# Mutating a minibinder against an Actinomycetaceae metal-binding protein

The starting design is a helical minibinder of 63 residues, rich in arginine and lysine, with no reliably predicted placement on its target. That target is a metal-binding protein from Actinomycetaceae, or possibly one domain of it. All structures and binding outcomes here are predictions, not measurements.

Target sequence: MAVTVSVASLPRQEGSSQPWVNDIPAPPEFGLELLKVPEGSPMHIDLLLQSVSEGVLVQGTADVHLVGQCARCLRDIEDAYREQITELVYYPERKAAFLEEGDEEVEESQEIVDDSFDLEAMLRDSIVPNLPFRPLCRPDCPGLCPECGERWDDLPEDHHHDHFDSRFDGLAALQAQMEADQMGADESEQDQA

Starting binder sequence: MINEVISFTERERKKSRGIIRERGEHHIRKLKVLKRVAKYLPSESRPNFLLAVRIRQIQKLLN

Predicted complex (target, then binder):
């Protein structure tokens, strides 16, 4: 269910204001792959709606709960996040006038429809762009060992994987042998009659 | 002043690719909203607005 905020009781007289304070459940798919506001989690919304000449100025905060995973080591992340909201929702006639004047910037803004605006859309537009694509459990997280997948934080200082250690010298010898065999094989094939 | 910051941000956005470009577009939109509503904000908050813009520019360059 979309969350809309009614401004029907807000006089259009410039300077009129109305608080809008509610806890609402978070919508589905609110965030990014590795960091999101869980569906159904409480969001505390504290807004002041103010009539201005262009429409309704919406100022305030949204407090949300973020959950996700570290992009480097996959630890679970939980955090409290407060987003500051400052948005202008236009009266339709004002938005239309600005568009006629060539002000294309207003095209991206909401307008008042049925004395209301879409809070869910406003929250998504305010919060999601500020979320990190690659969240970290801490700023200097070393991540996972690429060989075994264990977290570097859980591994001893001398951790390593012994691949071809004694075989690097043997690999050079094998390479030389293969080159000699290749020369011999080519001569054998050519001599077939 | 605000126009100059918007212009600087747009030049940096054009240099960017992918994720940084999307963040630059968000910053430009937020700056344009703040520019439009600045007259409704307390006058002592305008220096803080310019500081917030500079902080966002630094964050864009670091991400």
């Amino acid at each position: 269910m979309a969350v809309t905020v009614s401004v029907a009781s807000l006089p259009r007289q410039e300077g009129s204001s109305q608080p809008w304070v509610n806890d609402i459940p978070a919508p589905p798919e609110f965030g990014l792959e590795l960091l999101k506001v869980p569906e159904g989690s409480p969001m505390h919304i504290d807004l002041l709606l103010q009539s201005v000449s262009e429409g309704v100025l919406v100022q305030g905060t949204a407090d949300v709960h973020l959950v996700g995973q570290c992009a480097r080591c996959l630890r679970d992340i939980e955090d409290a996040y407060r987003e500051q909201i400052t948005e202008l929702v236009y009266y339709p006639e004002r938005k239309a006038a600005f568009l006629e004047e060539g002000d294309e910037e207003v095209e991206e803004s909401q307008e008042i429809v049925d004395d209301s605006f879409d809070l869910e859309a406003m929250l998504r537009d305010s919060i999601v762009p500020n979320l990190p694509f690659r969240p970290l459990c801490r700023p200097d997280c070393p991540g996972l060992c690429p060989e075994c997948g264990e977290r570097w934080d859980d591994l001893p200082e001398d951790h390593h994987h012994d691949h071809f250690d004694s075989r690097f010298d043997g690999l050079a010898a094998l390479q030389a042998q293969m080159e000699a065999d290749q020369m011999g094989a080519d001569e054998s094939e050519q001599d077939q009659a | 002043m605000i126009n100059e910051v918007i212009s600087f941000t747009e030049r940096e956005r054009k240099k960017s690719r992918g994720i940084i470009r999307e963040r630059g577009e968000h910053h430009i939109r937020k700056l344009k909203v703040l520019k439009r509503v600045a007259k409704y904000l307390p006058s002592e908050s305008r220096p803080n607005f310019l500081l917030a813009v500079r902080i966002r520019q630094i964050q864009k360059l670091l991400n």

Each variant mutates the working design, the best binder so far, and is compared with it.

## K39A

K39A, in the binder's second helix, scores below the starting design and is dropped. It trades a long, positive side chain for a methyl group, but neither version docks convincingly, so contacts cannot explain the loss.

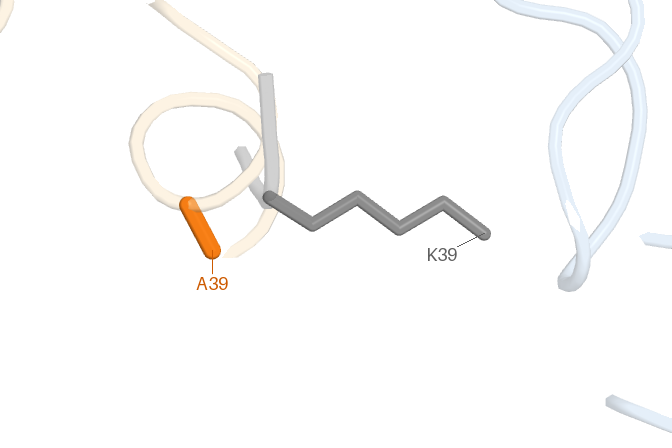
K39A with the old binder laid onto the new pose, old side chain gray and new orange; target residues, blue in the close-ups, are too distant to draw. Dashes in these pictures mark polar contacts in a single prediction; the text counts only contacts that most of the models share.

## K30S and R36W

Together, K30S and R36W score below the starting design. Two positive charges leave the second helix, replaced by a small hydroxyl and a bulky indole. The placement remains uncertain, neither mutation can be singled out, and both are discarded.

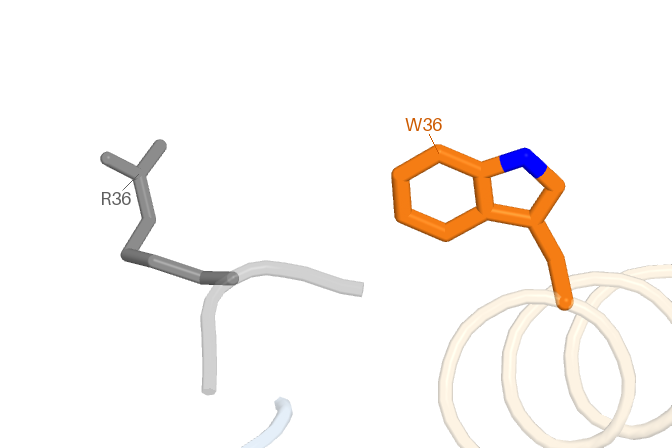
R36W with the old binder laid onto the new pose and no target residue near enough to draw.

## K35R

With K35R, the binder scores above the starting design. A defined pose appears, in which R35 on the second helix forms a salt bridge with target E105. Arginine keeps lysine's charge but offers more hydrogen-bond donors, which may help settle this early pose. The variant becomes the working design.

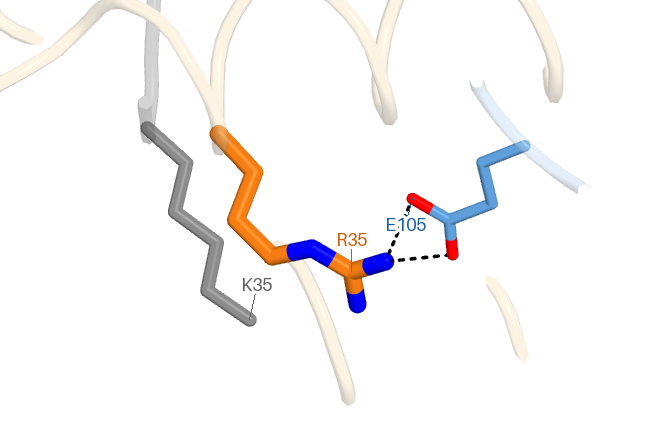
K35R beside target E105.

## V5D and Y40V

The pair V5D and Y40V scores far below the working design and is rejected. Binder V5, in the first helix, has no persistent target contact. Binder Y40, in the second, lies against target V52 and E54 and hydrogen-bonds to S53 and E54. Valine has neither its reach nor its hydroxyl, a plausible reason the pose becomes uncertain, though V5D may contribute.

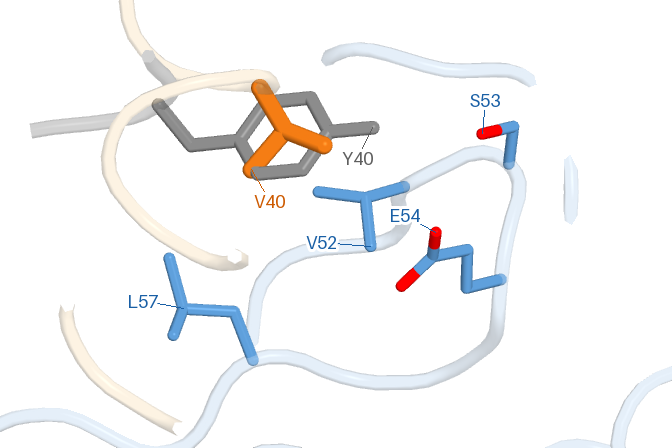
Y40V with target V52, S53, E54 and L57.

## N3D and R13Y

Combining N3D and R13Y gives a variant that scores far above the working design, and both are kept. Neither first-helix position holds a lasting contact before or after, yet the pose shifts. Binder R23 now rests on target P129, binder K30 pairs with target D125, and binder F49 meets target Q84, while binder L34 leaves target T86. The benefit seems indirect and cannot be assigned to either mutation.

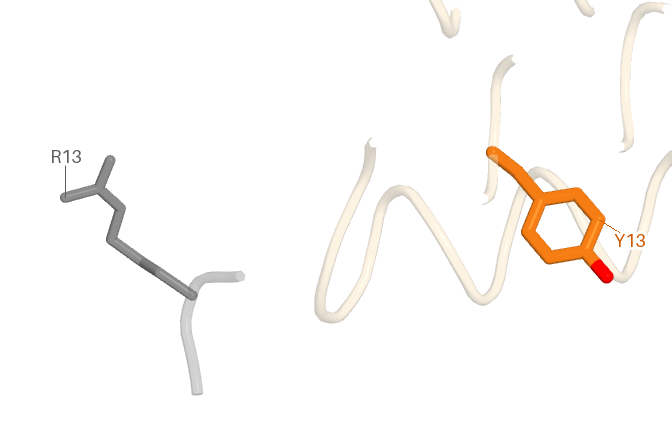
R13Y with the old binder laid onto the new pose and no target residue within drawing range.

## H27Q

H27Q scores level with the working design and is not adopted. On the second helix, histidine only grazes target N130, whereas the glutamine amide hydrogen-bonds to it. Meanwhile, binder K30 exchanges its links to target D125 and S126 for a hydrogen bond to the backbone of target T86. These gains and losses may cancel.

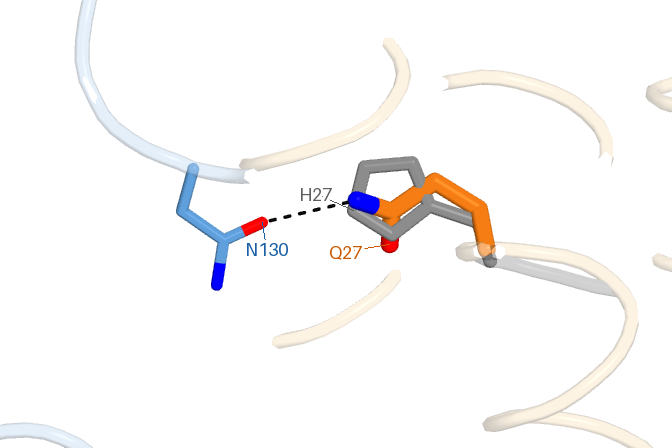
H27Q beside target N130.

## I19L

I19L leaves the score about unchanged. Both isomers pack from the second helix against target F133, suggesting that this aromatic ring accepts either branching pattern. The working design keeps isoleucine.

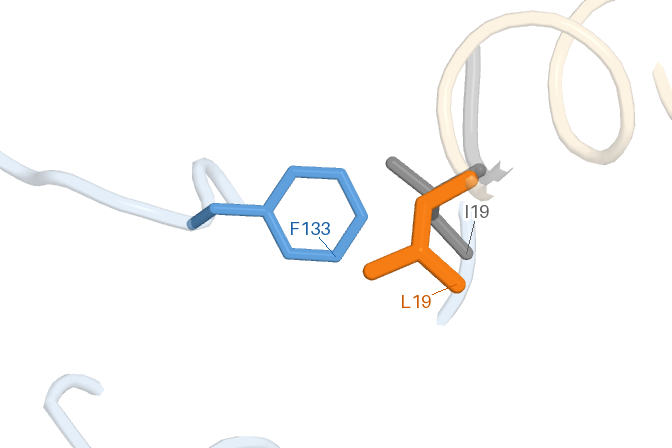
I19L beside target F133.

## R23K and R36V

A variant carrying R23K and R36V scores far below the working design and is set aside. Binder R23 lies on target P129 and hydrogen-bonds to the backbone of P129 and L131. Further along the second helix, R36 packs against target L88, hydrogen-bonds to Y90 and forms salt bridges with D103 and E105.

After the mutations, no reliable pose remains. Lysine lacks arginine's flat, multi-donor head, and valine lacks both length and charge, so either could be responsible.

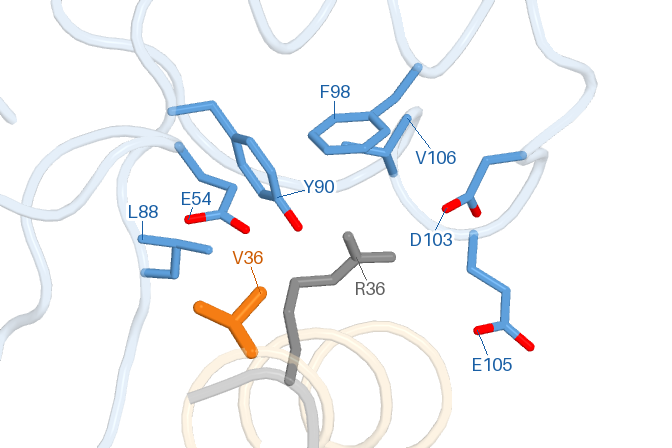
R36V among target E54, L88, Y90, F98, D103, E105 and V106.

## K14E and G24A

K14E with G24A scores above the working design, and both are carried forward. Neither position steadily touches the target before or after, and binder K30 even loses its bonds to target D125 and S126, so contacts do not explain the gain. Alanine may stiffen the second helix, and glutamate may ease repulsion among the first helix's positive residues, but their effects are not separated.

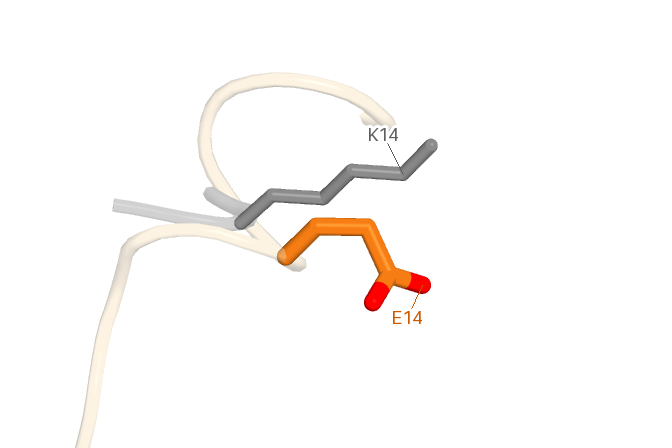
K14E, with no target residue close enough to draw.

## Y13R

Restoring arginine with Y13R scores about even with the working design, which retains tyrosine. Neither side chain engages the target, although binder R29 gains a salt bridge to target E108. Tyrosine appears dispensable here, which hints that N3D mattered in the earlier pair without proving it.

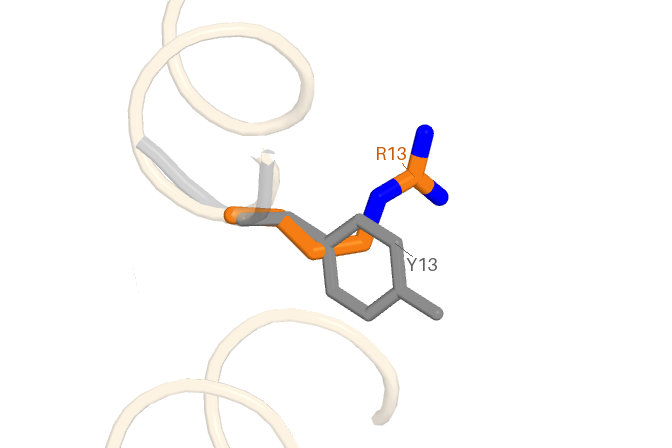
Y13R, with no target residue nearby to draw.

## R35K

The reversal R35K scores much the same as the working design. Lysine loses the salt bridge to target E105 and finds no steady replacement. Arginine stays, but its earlier advantage seems to depend on context: once other contacts support the pose, this bridge apparently adds little.

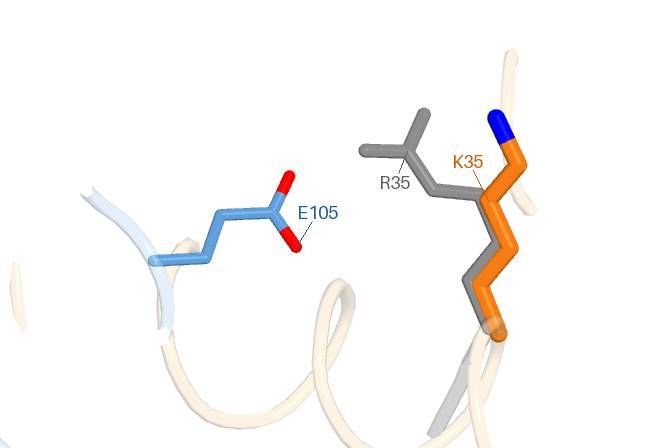
R35K beside target E105.

## R23W

R23W scores below the working design and is not kept. Arginine packs against target P129 and F133 while donating hydrogen bonds to the backbone of P129 and L131. Tryptophan spreads across target P129, L131, P132 and F133 but makes neither bond. Broader nonpolar contact apparently cannot replace a side chain that satisfies exposed backbone carbonyls.

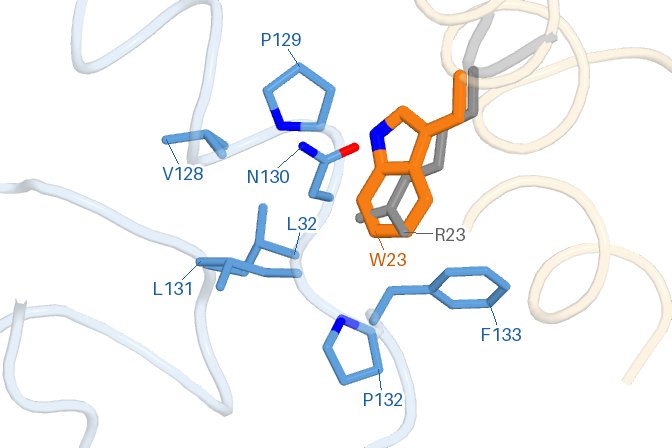
R23W with target L32 and the stretch from V128 to F133.

## R23P and F49I

When R23P accompanies F49I, the variant scores far below the working design and is discarded. Proline cannot donate arginine's hydrogen bonds, only brushes target P129, and may distort the second helix. In the third helix, isoleucine loses phenylalanine's packing against target Q84.

Binder I19 also leaves target F133, and binder R46 loses its bond to target Q59, though binder K30 gains one to target S126. Both mutated sites lose contacts, so both may contribute.

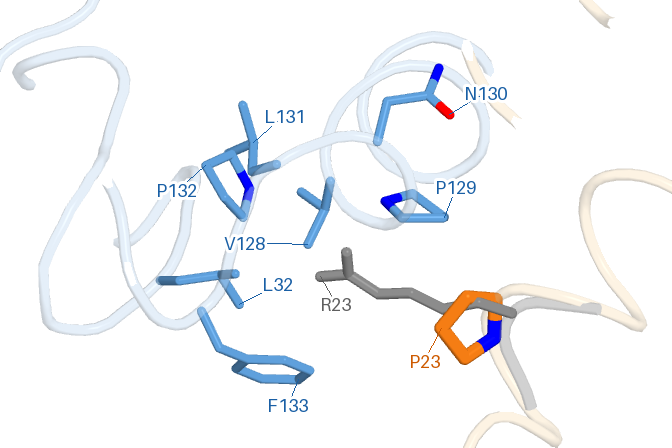
R23P with target L32 and residues V128 through F133.

## F49L and L50F

Swapping neighbors through F49L and L50F scores far below the working design, so the original order stays. Both third-helix residues originally pack against target Q84. Afterward, L49 has no stable contact and F50 merely skims target Q59. Binder R46 loses its hydrogen bonds to target Q59 and Q84, and binder Q57 leaves target N130. Since composition is unchanged, the placement of ring and branched chain probably matters.

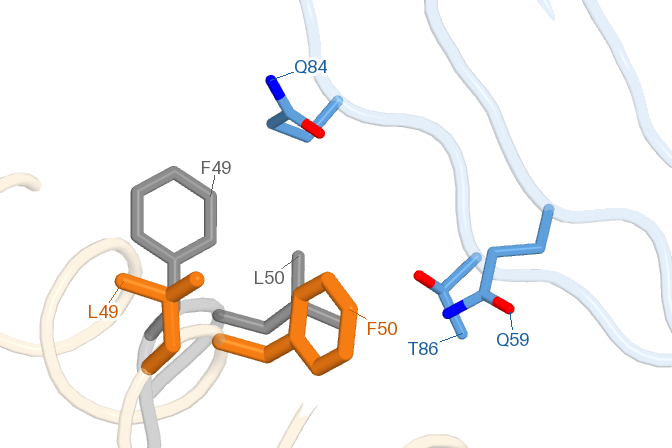
F49L and L50F with target Q59, Q84 and T86.

## R29E and Q57M

R29E plus Q57M scores far below the working design, and neither is retained. From the second helix, R29 forms salt bridges with target E87 and D125 and lies against E108. Glutamate forfeits those bridges and puts a negative charge beside target E108. On the third helix, methionine preserves glutamine's packing against target N130. Charge reversal is therefore the likelier cause, though it is not tested alone.

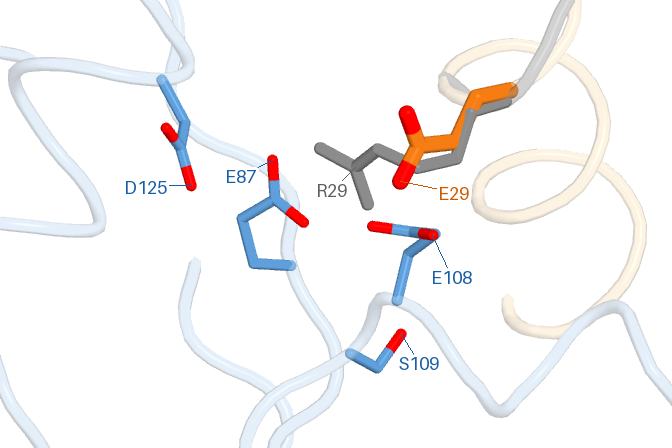
R29E among target E87, E108, S109 and D125.

## R36N and Y40I

With R36N and Y40I, the binder scores far below the working design, and the pair is rejected. The pose becomes uncertain, leaving neither arginine's network with target L88, Y90, D103 and E105 nor tyrosine's contacts with target V52, S53 and E54 in evidence. Asparagine is short and neutral, and isoleucine has no hydroxyl. Every variant altering either position loses ground, but each carries a second mutation.

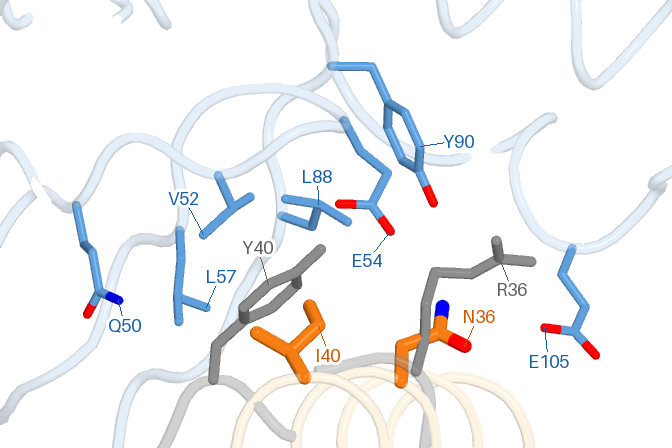
R36N and Y40I laid onto the earlier design's pose, with target Q50, V52, E54, L57, L88, Y90 and E105.

## R35Q and L41V

R35Q combined with L41V scores far below the working design and is dropped. Glutamine loses the bridge to target E105. In the loop after the second helix, L41 lightly touches target L57 and Q59, while valine grazes only Q59.

Binder H26, K30 and L34 gain contacts with target D125, E87 and T86, respectively, but binder R46 and L50 lose theirs with the target's Q59 and Q84 patch. R35K gave up the same bridge harmlessly, so the cause may be the lost positive charge, a third helix displaced by the shorter valine, or both.

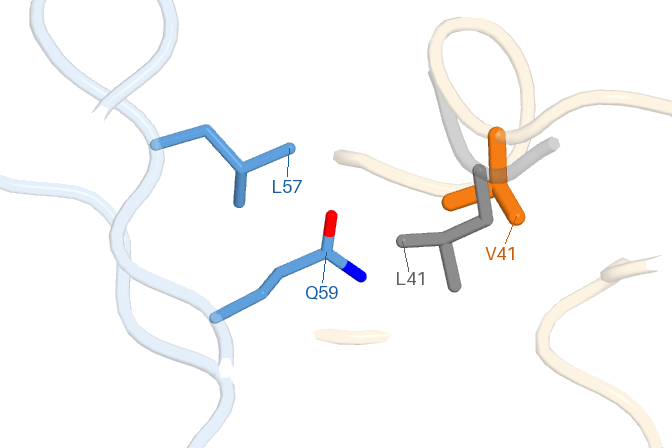
L41V with target L57 and Q59.

## The final design

The best design carries N3D, R13Y, K14E, G24A and K35R. It scores far above the start and has a confidently predicted interface, although only R35 among these residues steadily contacts the target.

Final binder sequence: MIDEVISFTEREYEKSRGIIRERAEHHIRKLKVLRRVAKYLPSESRPNFLLAVRIRQIQKLLN

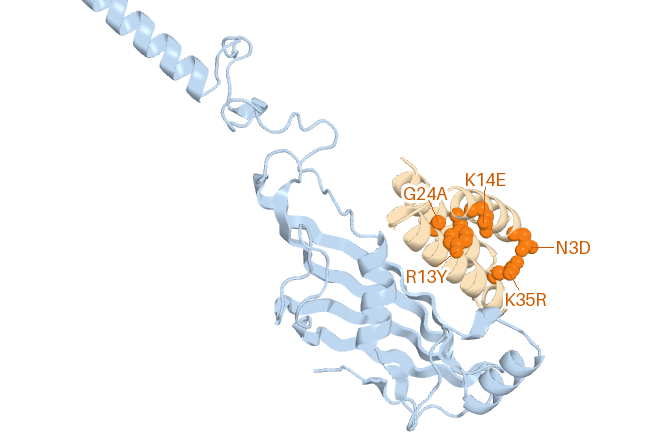
The final complex, with the target pale blue, the binder pale orange and side chains that differ from the start as orange spheres.

## What the target wants

The predictions favor a second helix that presents long, positive side chains to the target's acidic surface. Binder R29 pairs with target E87 and D125, binder K30 with target E87, and binder R36 with target D103 and E105. Position 35 accepts arginine or lysine once the pose is established.

Toward one end of this helix, binder R23 supplies hydrogen bonds to the target backbone at P129 and L131, while isoleucine or leucine at 19 covers target F133. At the other, binder Y40 offers a ring and hydroxyl to the target's V52–E54 loop. On the third helix, R46 bonds to target Q59 and Q84, with F49 and L50 packing against Q84.

The predictions disfavor trading the hydrogen bonds at 23 for bulk. On evidence from paired mutations, they also disfavor an acid at 29, shorter side chains at 36, 40 or 41, and rearranging 49 and 50. Positions away from the interface deserve attention too, since most of the retained mutations lie there.